# Substitutions in a minibinder against a Mycoplasmatota phosphoesterase

The starting design is a 79-residue minibinder that lays its first strand alongside a strand of the target, a phosphoesterase from Mycoplasmatota.

Target sequence: MLKKHGIVKILCISDIHGNKSLAEYILTNTEHDISLSMGDTELDDSWVKSHFTYAIAGNNDFSSSLGDYSIVKIFDYKIFMTHGHLFGGYNTLMNYELLLKATSKLDDINLFAFGHSHFPLFFNEQNNEKAFLNPGSITYPRFGSEPSFAIINLNIDNNKIEKVEFINPTKIKK

Starting design: MLRVTMPKKIFDEVEKDKPDLVQFLIDNGLMTVRLANDMHVELLLDLERISDEDWKEFQRSFQEQVKRAGEIDERRRRQ

Structure prediction before any mutation:
């Protein structure tokens, strides 16, 4: 890990669906320490592995050798990454109580990061430090949302997310 | 406290659907709402003080507006 204390910036992208040039633009022009892909890139594994620090496969990543989930540890902070297509549908991914139920057996995880619904959403229980994040889709937003990716400012001194920013990449000025 | 960030468009529809509930939660300090950016809102919800009935009503409205938005997206794609 590049930092021992302070803020770690985590860039979260999901549901790229073949939009390679926009993903490259975001990765090049967004300050970050770590980058996560929550799947459905529809790009070659070699490209994904060379552009993201951690990546998992989505339901449309046919022939991918990436796993269906990954557990990432940033010092003491643990992130469970999955696309979300195995969690019983979009309703679960957009329902706080159902997310709590679906993840109740995954102890010692601070953040559950997923995609699949193409809907940007963040939940954070401050006392329990448990959080859920979907960065949305940079390509095909759904449910009335806009194209979106997310940046998490993680404070590694206290294991708390200080800020989550959802950004529409089509509105970034050059 | 539960911190929630969601699209402003969806929260606006929840407020239109359940205006008395939303106003009650805000007036009693059970929920705060701020603009996170031009298209997203951040909510702080005091789930320890919000009644189970009010919390279920809020969640039901949220789910209904997301479902409606998805149905609207489907119709527009077919036109």

Binder R3 and T5 form backbone hydrogen bonds with target N124 and F122. The binder's third helix runs past target M94, N95 and E97 to the loop containing R142, F143 and G144.

All structures and effects on binding here are computed, not measured. Each mutant is made from and compared with the working design, the best so far.

## P7R

Q: What follows when arginine replaces the proline in the binder's first strand?

A: A large predicted loss. P7 rests against target F119 and P120. Arginine keeps F119 and reaches the G144 backbone and S145, but leaves P120, while binder F62 loses F119. A compact ring seems to suit this nonpolar patch better.

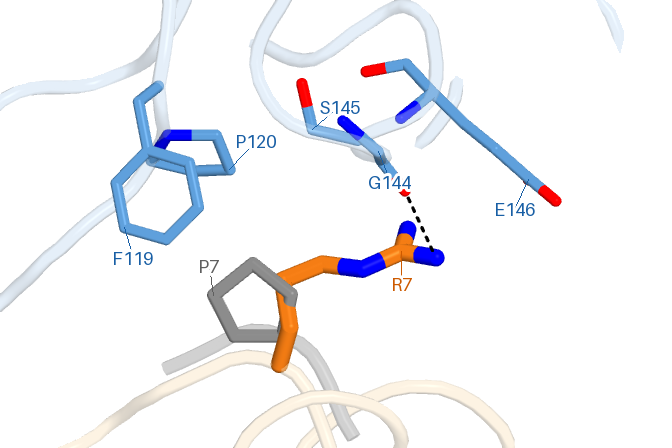
P7R near target F119, P120 and G144, with the old side chain gray, the new orange and target residues blue. In every panel, a dashed line is a polar contact in that particular model; the text goes by what most predictions agree on, which may be fewer bonds.

## P7K and L47V

Q: How does lysine fare there, together with valine at binder loop position 47?

A: The predicted loss is again large. K7 forms a salt bridge with target E146 but abandons F119 and P120, and V47 loses leucine's faint touch on target Y96. Neither substitution is isolated, though both long, charged replacements for P7 give up P120.

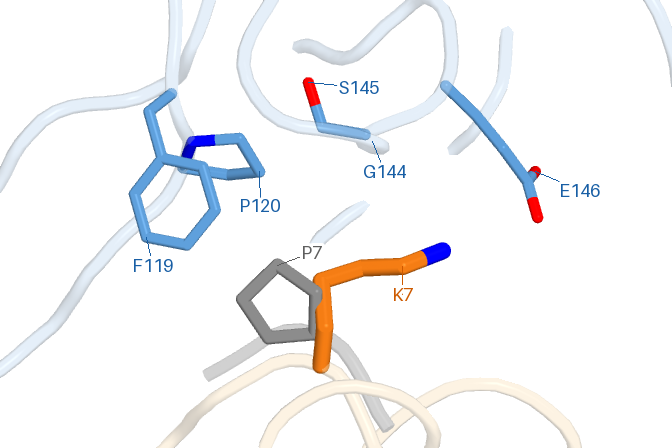
P7K beside target F119, P120 and E146.

## M1Q and A69Y

Q: What comes of glutamine at the binder's first position and tyrosine in its third helix?

A: Predicted binding hardly moves, and neither is kept. Position 1 bonds to target Q126 through its backbone, which glutamine does equally well. Y69 retains alanine's contact with target F143 and adds G144, without evident benefit.

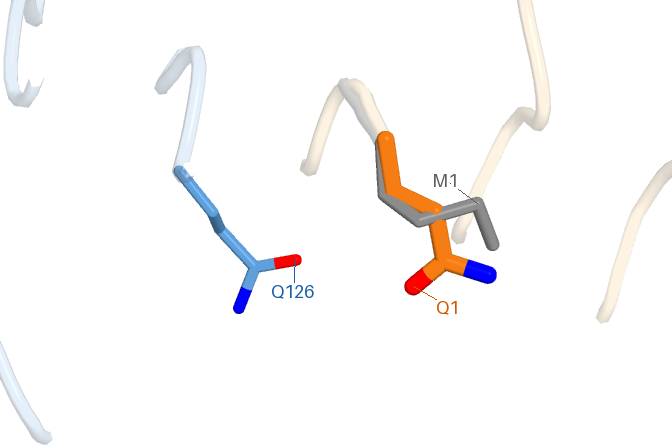
M1Q next to target Q126.

## G70I

Q: What does isoleucine do in place of this third-helix glycine?

A: It brings a predicted loss. I70 sits against target F143, which glycine only grazes, but binder V66 loses F143, and binder L2 and F62 lose target F123 and F119. Despite new polar contacts elsewhere, the bulk may unsettle the existing packing.

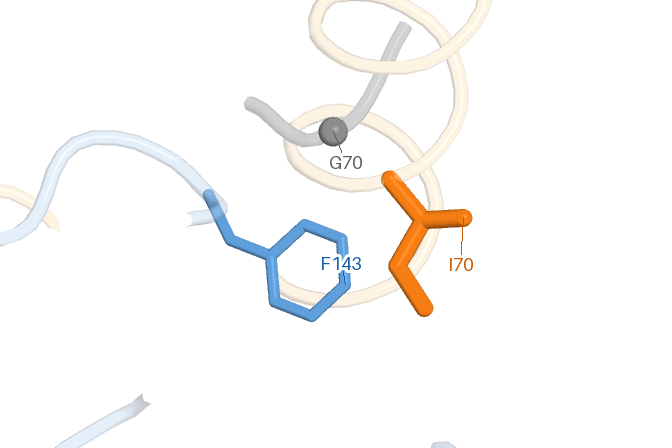
G70I with target F143.

## V4A and D73M

Q: What if the binder's strand valine shrinks and its helix aspartate becomes methionine?

A: This mutant shows a large predicted loss. A4 still meets target F123, with less nonpolar surface. M73 cannot reproduce aspartate's hydrogen bonds to the backbone of target F143 and G144, and finds no lasting contact. Either substitution could be responsible.

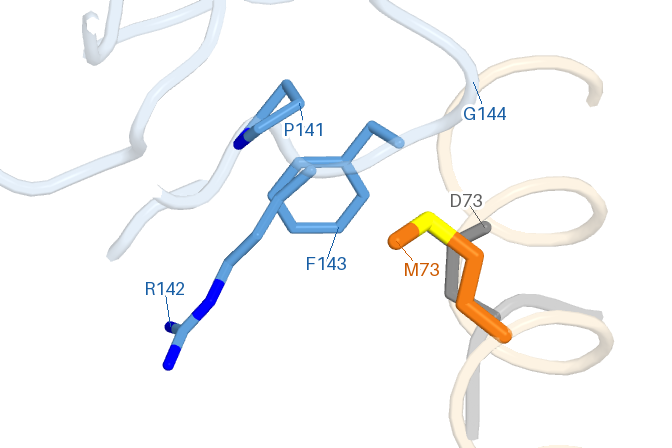
D73M by target P141, R142, F143 and G144.

## K9L and F62W

Q: How do leucine in the binder's first helix and tryptophan in its third affect binding?

A: Together they give a predicted loss. L9 touches target G144 as lysine does. W62 trades target F119 for L121, F123 and a hydrogen bond to the M94 backbone, while binder Q63 loses its packing against target N95. Leaving F119 may be costly, but the substitutions are not separated.

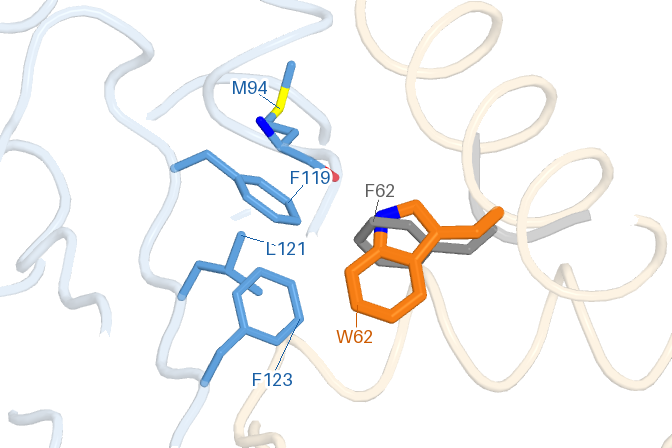
F62W among target M94, F119, L121 and F123.

## V66A

Q: What happens when this third-helix valine is trimmed to alanine?

A: The result is a predicted gain, and V66A enters the working design. Valine presses against target M94 and F143, whereas alanine only brushes them. Elsewhere, binder L47 settles against target Y96, binder W55 against target E97, and binder Q59 bonds to the Y96 backbone. Some contacts disappear, but the smaller side chain may let the helix seat better.

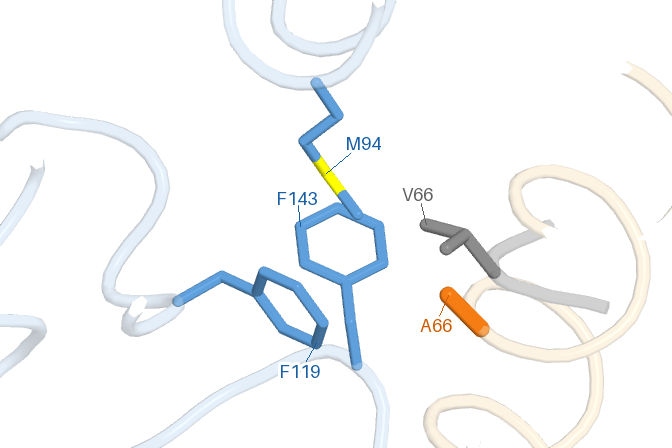
V66A near target M94, F119 and F143.

## R3Y and R77Y

Q: What is the effect of tyrosines at binder strand position 3 and helix position 77?

A: A large loss is predicted. Y3 preserves the backbone pairing with target N124 but lacks arginine's further hydrogen bonds to N124 and the I161 backbone. Y77 gives up only a glancing contact with target P141. That makes position 3 the likelier cause, though it is not tested alone.

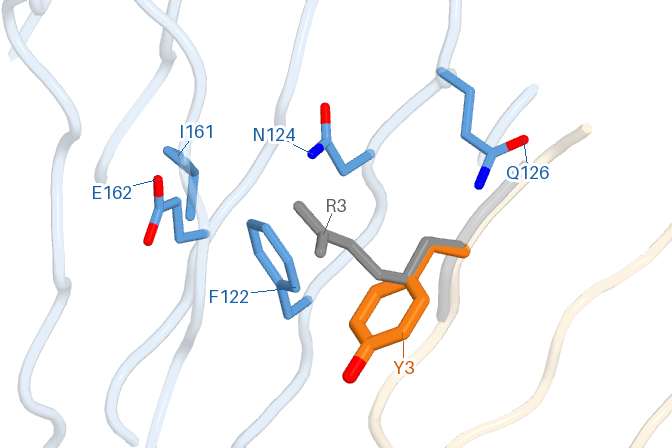
R3Y alongside target F122, N124 and I161.

## M39S and D73Q

Q: What do serine in a binder loop and glutamine in the third helix produce?

A: A predicted gain, so both join V66A in the working design. S39 replaces methionine's packing against target E146 with a hydrogen bond. D73 by now only skims target G144, whereas Q73 lies against R142 and G144 and bonds to the backbone of F143, G144 and S145. Binder R77 also bonds to the target P141 backbone. A longer, neutral amide plausibly fits this loop better, but the credit belongs to the pair.

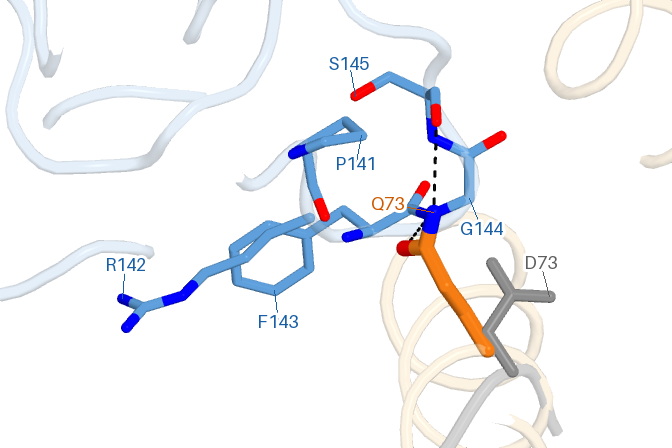
D73Q at target R142, F143, G144 and S145.

## T5I

Q: How does isoleucine compare with threonine in the binder's first strand?

A: Predicted binding is essentially unchanged, so T5 stays. Both β-branched residues pair with the target F122 backbone and lie against F122 and F166. Isoleucine adds target V164, while binder Q59 loses its bond to the target Y96 backbone.

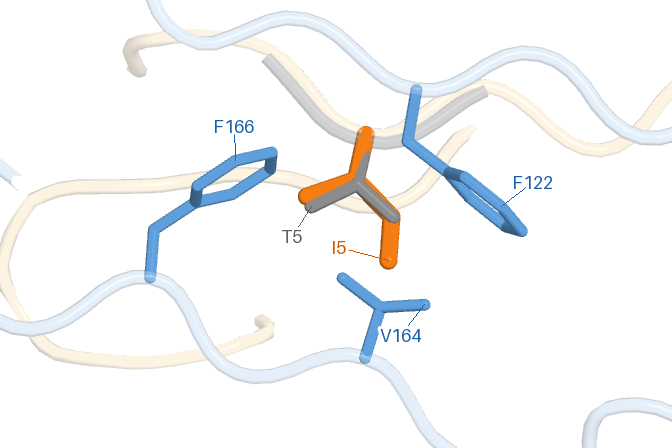
T5I with target F122, V164 and F166.

## W55F and Q63F

Q: What results from placing two phenylalanines in the binder's third helix?

A: There is no clear predicted gain or loss, and the working design stands. F55 stays against target Y96 but cannot hydrogen-bond to E97, which gains a salt bridge from binder K56. F63 exchanges hydrogen bonds to target N91 and N95 for packing against N91, M94 and F143. The trades may cancel.

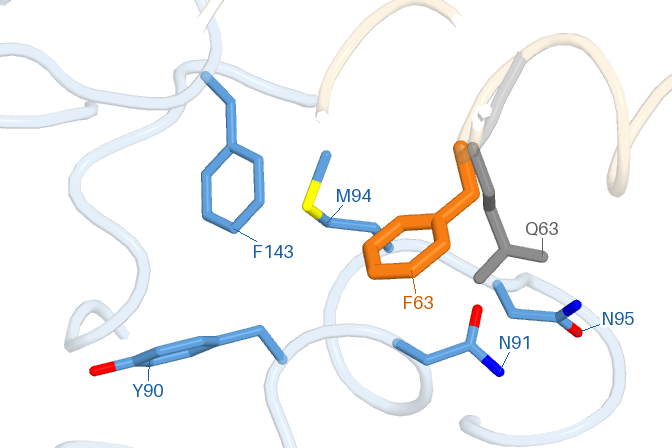
Q63F among target N91, M94, N95 and F143.

## L2V and Q73D

Q: What if the binder's strand leucine becomes valine and position 73 returns to aspartate?

A: The mutant suffers a large predicted loss. V2 keeps target Y96 but no longer reaches F123 or N124. D73 forfeits glutamine's hydrogen bonds to the target loop, and binder R77 releases target P141. Both side chains may be too short, and their effects cannot be separated.

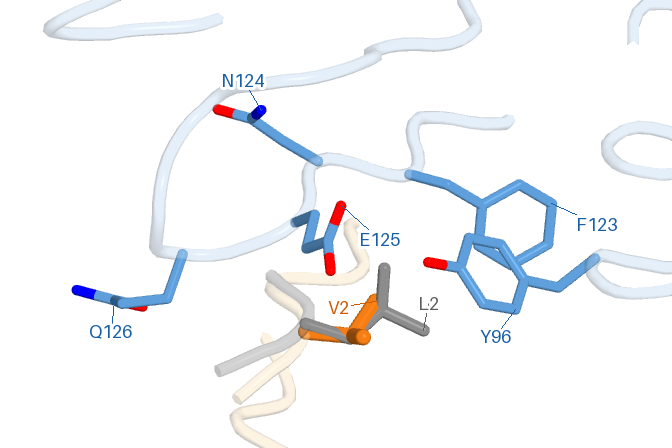
L2V beside target Y96, F123 and N124.

## V4A and F62Y

Q: How does alanine at binder position 4 fare alongside tyrosine at 62?

A: The pair brings a large predicted loss. A4 still touches target F123. In the working design F62 contacts target M94, F119 and L121, but Y62 holds only F119, and binder P7, I10 and A66 also lose nonpolar contacts. The hydroxyl may fit this cluster poorly, although V4A appears in the earlier large loss with D73M and could contribute to both.

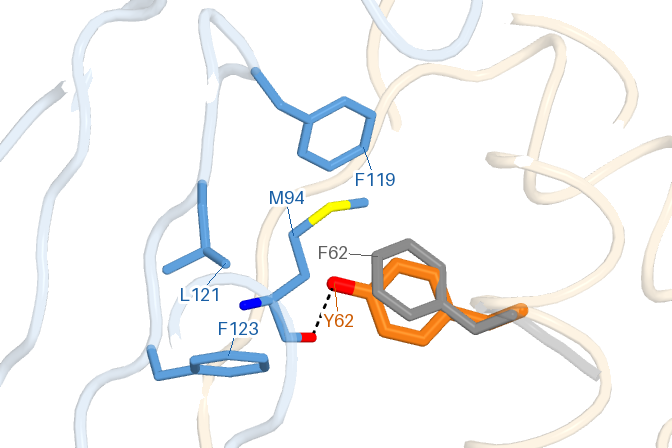
F62Y among target M94, F119, L121 and F123.

## L2K

Q: What does lysine alone do at binder position 2?

A: It causes a large predicted loss. K2 keeps target Y96 and forms a salt bridge with E125, but leaves F123 and N124, and binder R3 loses a hydrogen bond to N124. Valine also misses F123 and N124, suggesting that leucine's shape and reach matter more than an ion pair.

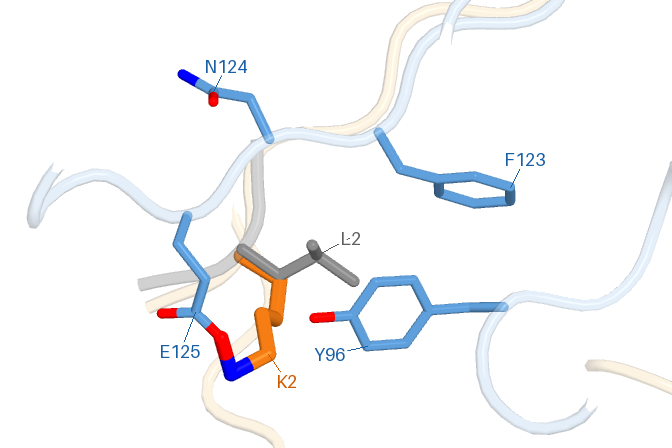
L2K near target Y96, F123 and E125.

## Q63E

Q: What happens when this helix glutamine becomes glutamate?

A: Predicted binding stays about level, and Q63 remains. Glutamate still hydrogen-bonds to target N95 but, lacking an amide donor, loses the bond to the N91 backbone. That bond appears dispensable, consistent with the F63 mutant.

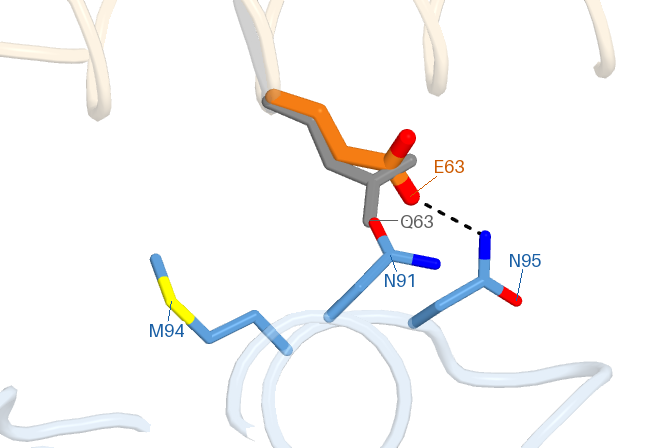
Q63E by target N91, M94 and N95.

## H40F

Q: How does phenylalanine serve in place of histidine in the binder's third strand?

A: It makes little predicted difference and is not adopted. Both rings lie against target F166, and phenylalanine's added contact with P120 brings no apparent advantage.

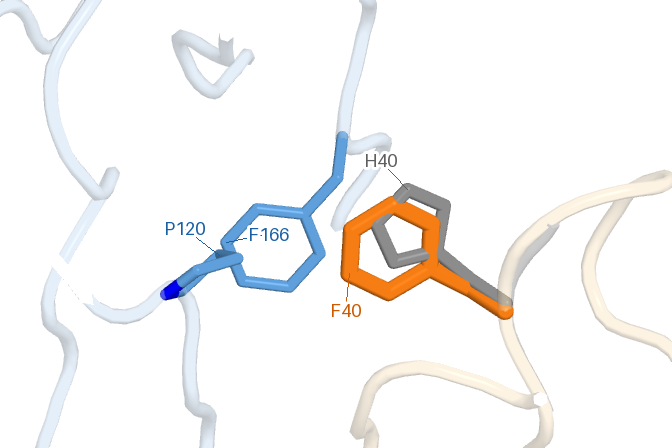
H40F with target P120 and F166.

## What this target wants from a binder

The best design carries M39S, V66A and D73Q, with a predicted gain over the start and a confidently modelled interface.

Final design: MLRVTMPKKIFDEVEKDKPDLVQFLIDNGLMTVRLANDSHVELLLDLERISDEDWKEFQRSFQEQAKRAGEIQERRRRQ

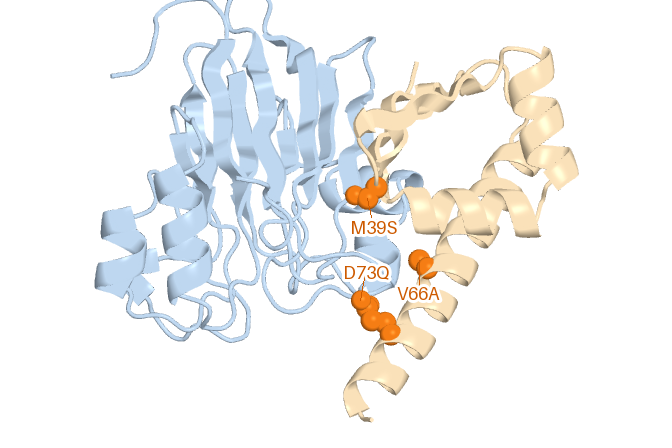
The whole final complex, target pale blue and binder pale orange, with side chains that differ from the start as orange spheres.

The predictions favor a binder strand paired with target F122 and N124, supported by well-fitted nonpolar side chains. The clearest cases are leucine at binder position 2, against target Y96 and F123, and proline at 7, against target F119 and P120. Valine at 4, arginine at 3 and phenylalanine at 62 also look worth keeping, though their replacements are tested only in pairs.

Along the third helix, the predictions favor small residues facing target F143: alanine at binder position 66, and glycine over isoleucine at 70. Glutamine at 73, bonding to the target loop's backbone, is favored together with serine at 39, bonding to target E146. Binder positions 5, 40 and 63 tolerate the substitutions tried, as do 1, 55 and 69 in paired mutants.

The things to avoid, by these predictions, are long charged residues at binder positions 2 and 7, even when they form salt bridges, and added bulk that disrupts packing around target F119 and F143.